Engineer: The target is a blue (type 1) copper domain-containing protein from Actinomycetes, possibly one domain of it.

Target sequence: MTGDVVAIKNFAFSPATLKVTTGTTVTWTNQDTDAHTVTSAGSDGPLHSPALATHATYSYRFTKPGTYAYLCSIHPFMTAKVEVTR

Starting minibinder sequence: MSERVRRLVEKLSKGIEEFGKKHPEFMAMMAPTVSSLLKMARQLVSPETSPEEKEQIRMNLIKVFEFLKANAKEGKAELERMIDLAEAMGD

This is the structural model for those sequences.
């Protein structure tokens, strides 16, 4: 699978760890009937999607290296991360 | 779907119900998470759910019970037993 798409299905982010290089735009697509968010795990993180209805998408371009942990704020057990390298 | 897995899912569903009766305020606080457990349990016994999806859902159930256990003040042992049931479904 290319490294720039995350599926939200069955109350999970797939892949749970996504590895990309700086400059990559990552797109999340909700494939569940339940609404989900893509929300940074820490207060300083950049990911702040609205509630995504079925088939809605959220995109973010990563320009800075680092590990970006995130979760669904409606279902906080749903966790994942994006690892960004140069 | 195997009869063994169906029995394990029945035990899991009963465990969720019993835990909820003992800990109603916690379960109300965790309502979206509880809703996801019930949906995932139904998917595990559905003939519409592929074997690959069932394995993904099993692993997700374990994550959900670990999350509940980490956030519960009481009932950690009951939540651990539900983790054991979900793990047994993969044997």
């Amino acid at each position: 699978m290319t490294g720039d798409v995350v599926a939200i299905k069955n109350f999970a982010f797939s892949p749970a760890t996504l590895k990309v290089t700086t400059g990559t735009t990552v797109t999340w697509t909700n494939q569940d009937t339940d609404a989900h968010t893509v929300t940074s795990a820490g207060s300083d993180g950049p990911l702040h999607s609205p509630a995504l209805a079925t088939h809605a998408t959220y995109s973010y371009r990563f320009t800075k290296p680092g590990t970006y942990a995130y979760l669904c704020s409606i279902h906080p057990f749903m966790t994942a991360k994006v690892e960004v390298t140069r | 779907m195997s009869e063994r897995v169906r029995r394990l899912v029945e035990k899991l569903s009963k465990g969720i119900e019993e835990f909820g009766k003992k800990h109603p305020e916690f379960m109300a606080m965790m309502a979206p998470t509880v809703s996801s457990l019930l949906k995932m349990a139904r998917q595990l016994v559905s003939p519409e759910t592929s074997p690959e999806e069932k394995e993904q859902i099993r692993m997700n159930l374990i994550k959900v019970f670990e999350f509940l256990k980490a956030n519960a003040k009481e009932g950690k042992a009951e939540l651990e037993r539900m983790i054991d049931l979900a793990e047994a479904m993969g044997d």

Analyst: All structures and binding outcomes here are computed predictions, not measurements.

Engineer: The first trial is F67W, in the binder's third helix. What's the binding verdict?

Analyst: Unfavorable: weaker predicted binding. F67 rests against the target's P76 and F77, a nonpolar stretch of loop. With tryptophan, the binder can't be placed on the target with confidence, so there are no new contacts to inspect. The larger ring may fit that patch poorly. The starting sequence remains the working design.

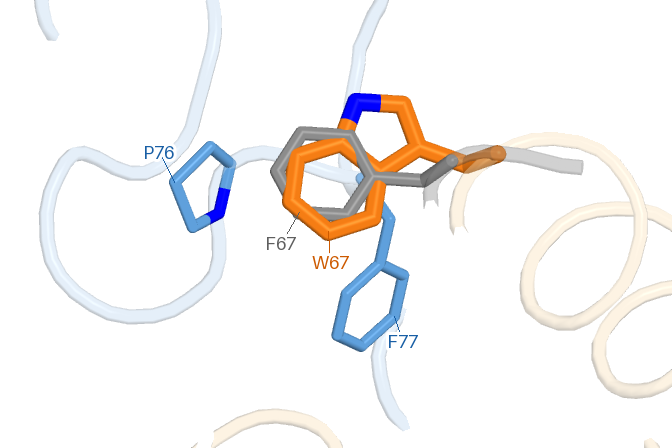
F67W beside target P76 and F77, with the old side chain in gray, the new one in orange and target residues in blue. In every panel, a dashed line is a polar contact in that particular model; the text follows the consensus of the predictions, so the two can differ.

Engineer: Does E53H, in the same helix, hurt or help binding?

Analyst: It hurts, according to the prediction. E53 forms a salt bridge with the target's K9, while the histidine variant has no dependable binding arrangement. A mostly neutral ring may suit the area around target K9 and N10 less than a carboxylate does. E53 stays.

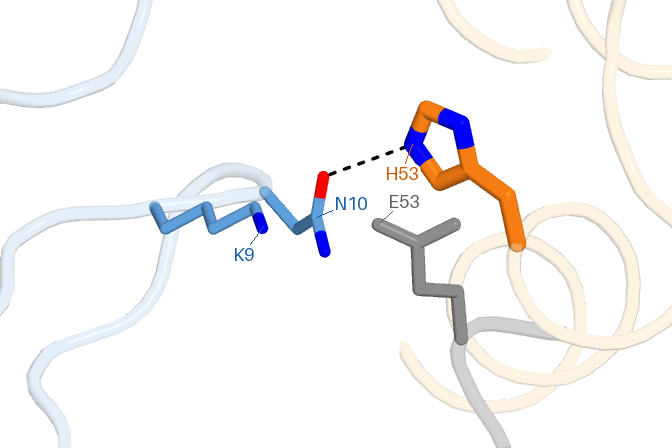
E53H with target K9 and N10.

Engineer: Rank A28K plus S36A, both in helix 2, against the working design. Which binds more strongly?

Analyst: The variant is predicted to be far stronger. Binder position 28 has no lasting target contact before or after. A36 sits against target F11 and F77, as serine did, and the binder's N60 gains a hydrogen bond to the backbone of target F11. Removing a hydroxyl beside aromatic rings plausibly improves the fit, but the trial doesn't separate the substitutions. Both are carried forward.

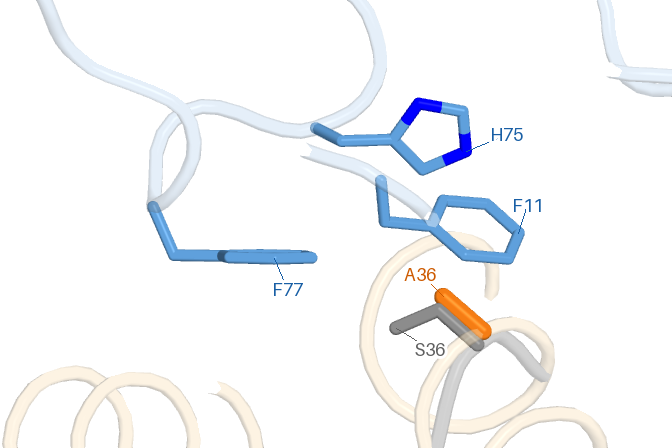
S36A among target F11, H75 and F77.

Engineer: Is N60Y, in helix 3, an upgrade?

Analyst: No, a large predicted downgrade. N60 hydrogen-bonds to the backbone of target N10 and F11, and with tyrosine no reliable complex emerges. Backbone hydrogen bonds demand a particular distance and angle, which a long aromatic side chain probably can't reproduce here. N60 is kept.

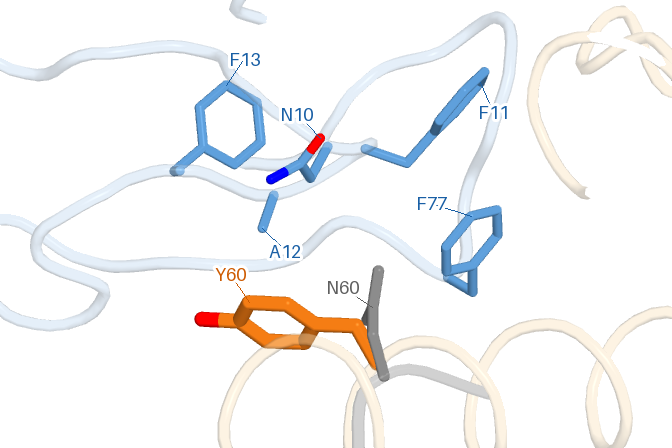
N60Y near target N10, F11, A12, F13 and F77.

Engineer: What's the verdict on K39Y, in helix 2?

Analyst: Unfavorable: binding is expected to weaken. K39 lies against target F11 and forms a salt bridge with target D34. Tyrosine retains only the F11 contact. The missing charge pair could contribute, though the trouble may equally be a bulky, rigid ring in this spot. The working design keeps lysine.

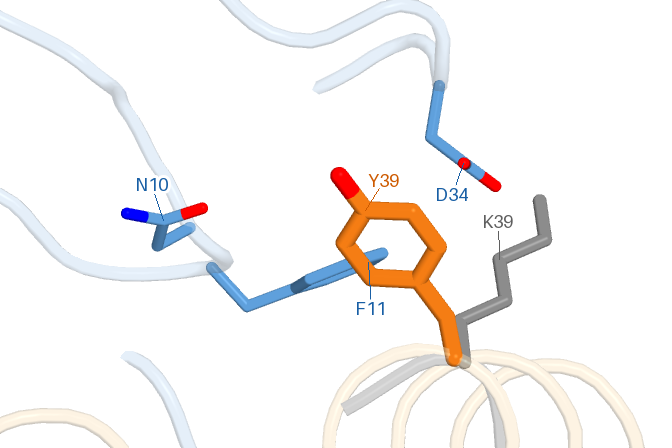
K39Y with target N10, F11 and D34.

Engineer: Do A36G and E53D together help or hurt?

Analyst: They hurt predicted binding. Where A36 meets target F11 and F77, glycine only grazes F11. D53 preserves the salt bridge that glutamate makes with target K9. Glycine removes a nonpolar methyl group and tends to destabilize helices, making it the likelier cause, though the pair leaves that unproven. Neither is adopted.

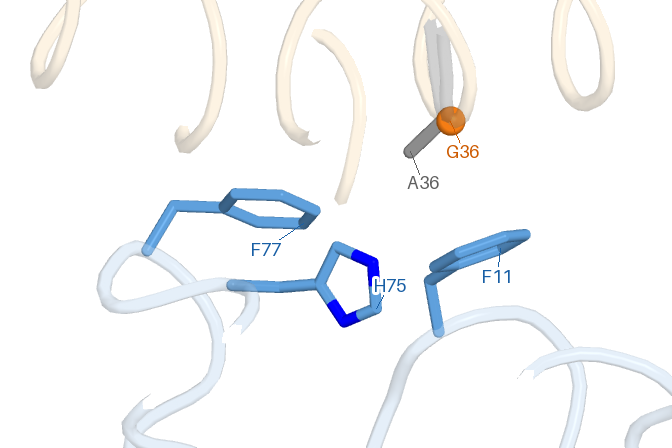
A36G beside target F11, H75 and F77.

Engineer: Which binds more strongly, the working design or a variant with E53P and F67N?

Analyst: The working design, by a wide predicted margin. Its E53 pairs with target K9 and its F67 covers target P76 and F77, whereas the variant's placement is uncertain. Proline can disrupt a helix, and asparagine offers little to a nonpolar patch, so either or both could be responsible. Both are dropped.

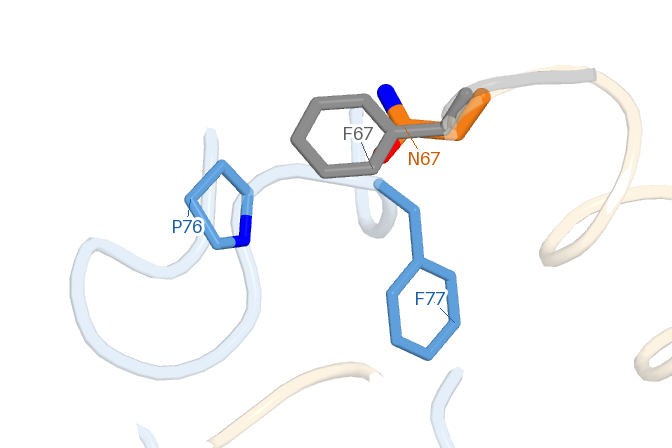
F67N with target P76 and F77.

Engineer: Is N60D an upgrade?

Analyst: No, a steep downgrade in the prediction. Asparagine bonds to the backbone of target N10 and F11, but the aspartate variant yields no trustworthy complex. Aspartate is nearly the same size, yet it is charged and lacks the amide's hydrogen-bond donor. Taken with N60Y, this suggests the position needs the amide's chemistry as well as its size. N60 stays.

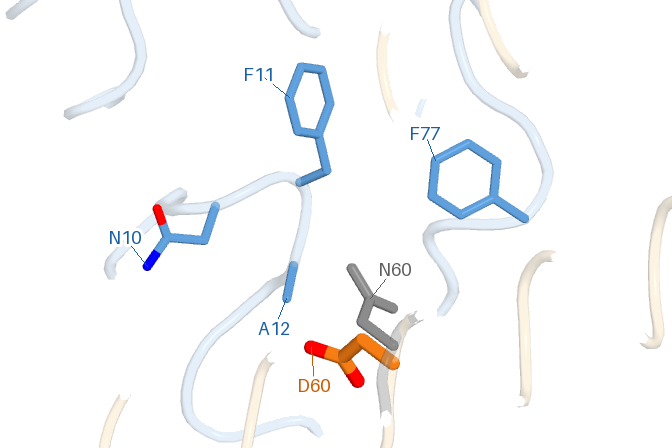
N60D near target N10, F11, A12 and F77.

Engineer: What's the binding verdict on A36V?

Analyst: Strongly unfavorable: much weaker modelled binding. Valine still touches target F11 and F77, as alanine does. However, the binder's M40 loses its contact with target F77, and its N60 loses the bond to target F11's backbone. The branched side chain may hold the surfaces apart, which would make extra nonpolar bulk a liability. Alanine remains.

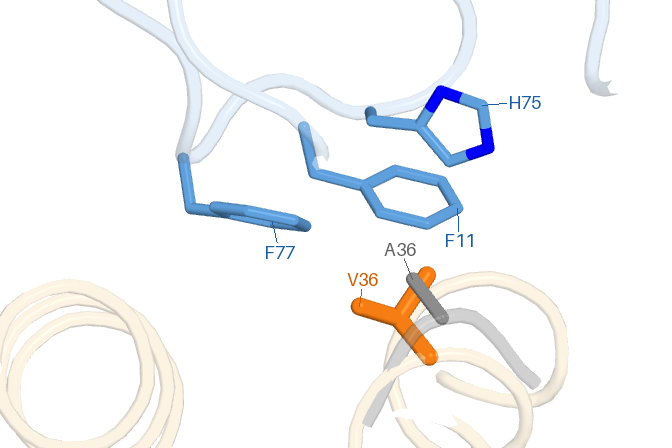
A36V among target F11, H75 and F77.

Engineer: Say whether F67M hurts or helps.

Analyst: It is predicted to hurt a great deal. Phenylalanine reaches both P76 and F77 on the target, while methionine reaches only F77. Aromatic rings often stack well against proline, and a flexible chain seems a poor replacement for that flat face, even though it is nonpolar. F67 is retained.

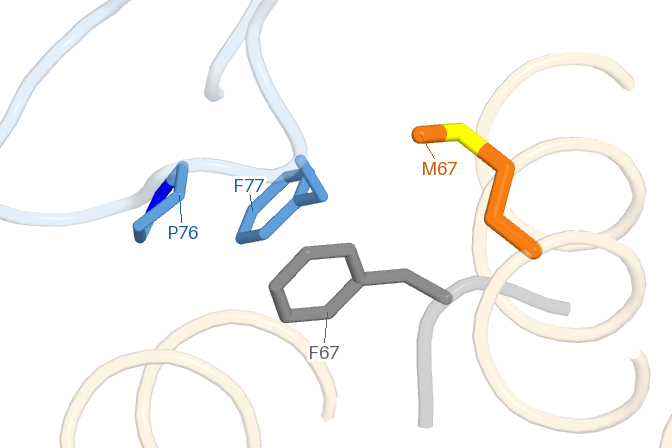
F67M beside target P76 and F77.

Engineer: How does V64A, in helix 3, rank against the working design?

Analyst: The variant appears stronger in the prediction. Both valine and alanine contact target F77, and the binder's K63 gains a hydrogen bond to target T79. A smaller side chain may let the helix settle more comfortably against this part of the target. V64A joins the working design.

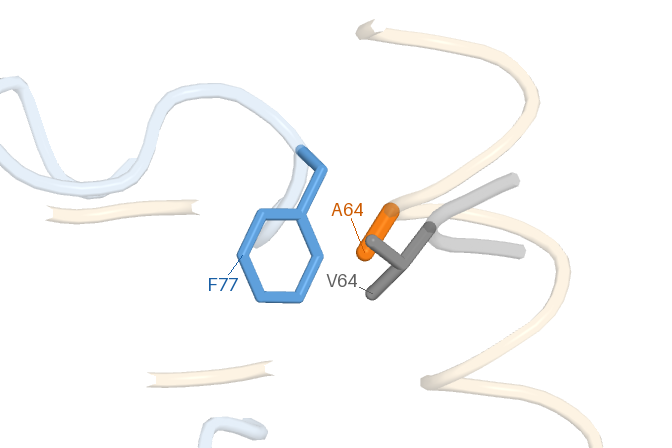
V64A next to target F77.

Engineer: Is A36R an upgrade?

Analyst: No, a major computed downgrade. Alanine nestles against target F11 and F77, and with arginine the binder finds no convincing placement. A long, charged side chain is probably hard to accommodate where even valine seems too large. A36 stays.

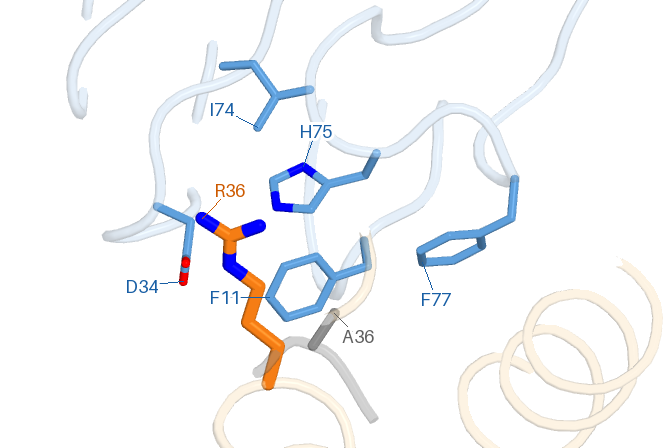
A36R, with the variant laid onto the earlier design's pose, near target F11, D34, I74, H75 and F77.

Engineer: What's the verdict on Q43K, in helix 2?

Analyst: Favorable: stronger predicted binding. Glutamine hydrogen-bonds to target N10, and so does lysine, while the binder's E53 gains its own hydrogen bond to N10. Lysine may help organize the polar groups around that target residue, with a donor on one helix and an acceptor on the other. Q43K is carried forward.

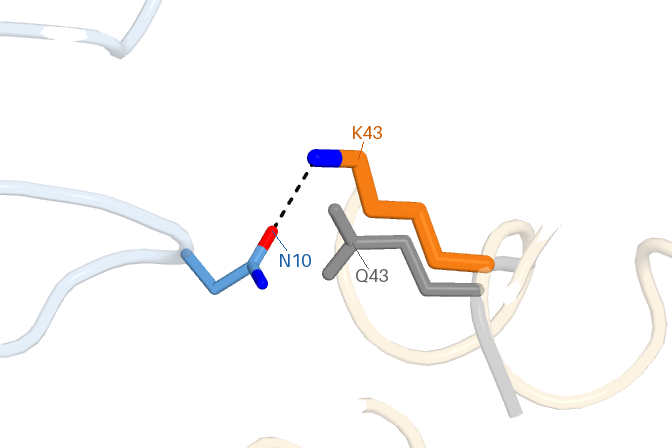
Q43K with target N10.

Engineer: Does combining A64S with F67I help or hurt?

Analyst: It hurts predicted binding badly. Both positions still touch target F77, but position 67 no longer reaches target P76. The binder's K63 loses its bond to target T79, although its N60 regains a bond to target F11's backbone that the working design has since lost. A hydroxyl beside F77 and the missing aromatic ring are both plausible costs. Neither substitution is kept.

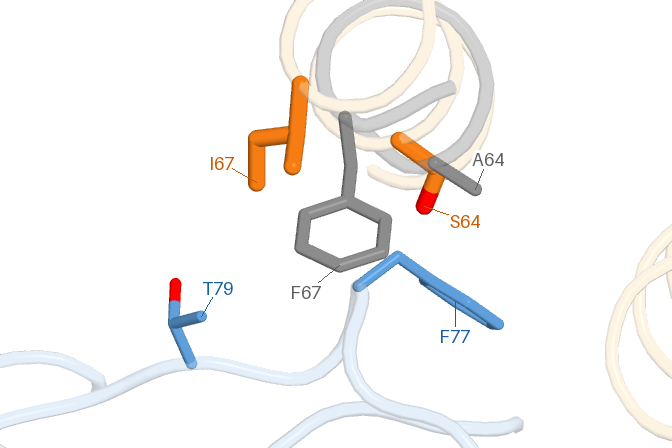
F67I and A64S near target F77 and T79, with the old binder laid onto the new pose.

Engineer: Rank K39I plus E53D against the working design. Which is stronger?

Analyst: Neither; they look equivalent in the prediction. I39 keeps lysine's contact with target F11 but gives up target D34, salt bridge included. D53 still pairs with target K9 but lacks glutamate's bond to N10, and the binder's K63 loses a bond to target T79's backbone. The D34 salt bridge therefore seems dispensable in this combination, although the substitutions could be offsetting each other. The working design is unchanged.

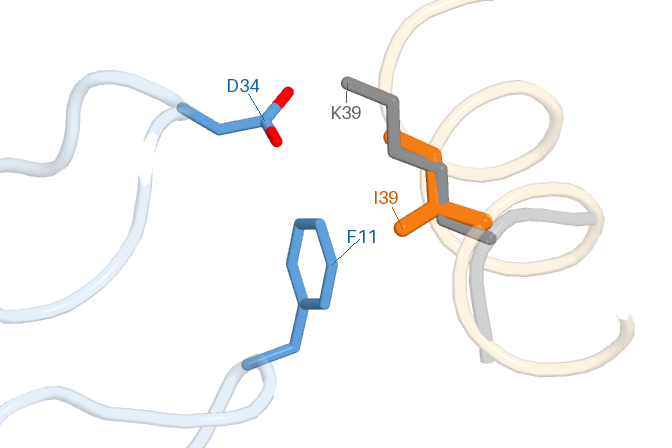
K39I beside target F11 and D34.

Engineer: Is L61M with K63T, both in helix 3, an upgrade?

Analyst: Yes, a predicted upgrade. Position 61 makes no persistent target contact as either residue. K63 hydrogen-bonds to target T79, including its backbone, whereas threonine merely brushes target F77. The binder's E53 also loses its salt bridge with target K9. These contacts don't explain the gain, and neither substitution can be credited alone. Both enter the working design.

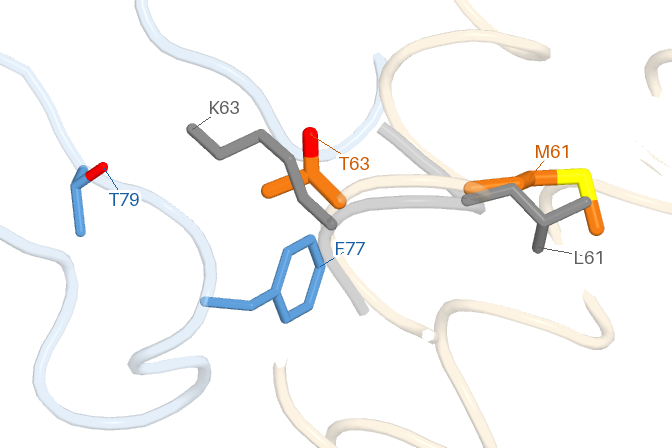
K63T and L61M with target F77 and T79.

Engineer: What's the binding verdict on S2A, in helix 1?

Analyst: Indifferent: no real change is predicted. The position lies away from the interface, and neither serine nor alanine makes steady contact with the target. S2 stays.

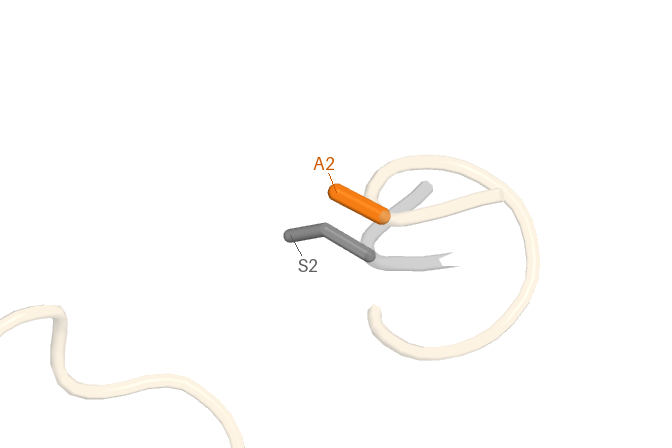
S2A, with no target residue close enough to be drawn.

Engineer: Which design comes out best overall?

Analyst: The one carrying A28K, S36A, Q43K, L61M, K63T and V64A. It is predicted to bind far better than the starting design, and its interface is modelled with confidence.

Final sequence: MSERVRRLVEKLSKGIEEFGKKHPEFMKMMAPTVSALLKMARKLVSPETSPEEKEQIRMNMITAFEFLKANAKEGKAELERMIDLAEAMGD

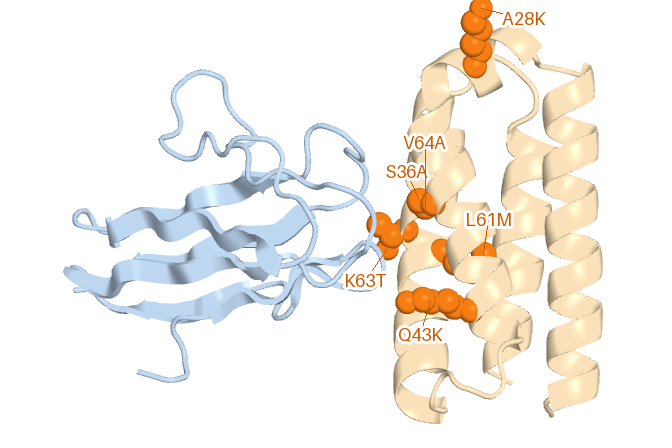
The whole final complex, with the target in pale blue, the binder in pale orange and side chains that differ from the start as orange spheres.

Engineer: What does this target want from a binder?

Analyst: The predictions favor a close fit of helices 2 and 3 over the target's nonpolar loop residues F11, I74, P76 and F77. The binder's A36 and M40 meet both phenylalanines, its A64 meets F77, and its F67 spans P76 and F77. Binder P32 and T33 add contacts with target I74 and F77 respectively, though like M40 they are never varied. Among the residues tried, the preference is for a small alanine at 36 and 64 and a phenylalanine ring at 67.

The polar contacts center on target N10. The favored binder residues are asparagine at 60, bonding to its backbone, lysine at 43 and an acidic side chain at 53, with I57 also resting against N10. Binder K39 contacts target F11 and D34, though isoleucine is tolerated there alongside E53D.

The predictions argue against valine or arginine at 36, and probably glycine too. They also disfavor replacing N60 or F67, or putting tyrosine at 39 or histidine at 53. Salt bridges can disappear without a net predicted loss, so the fit around target F11 and F77 and the amide at binder position 60 appear the features most worth preserving.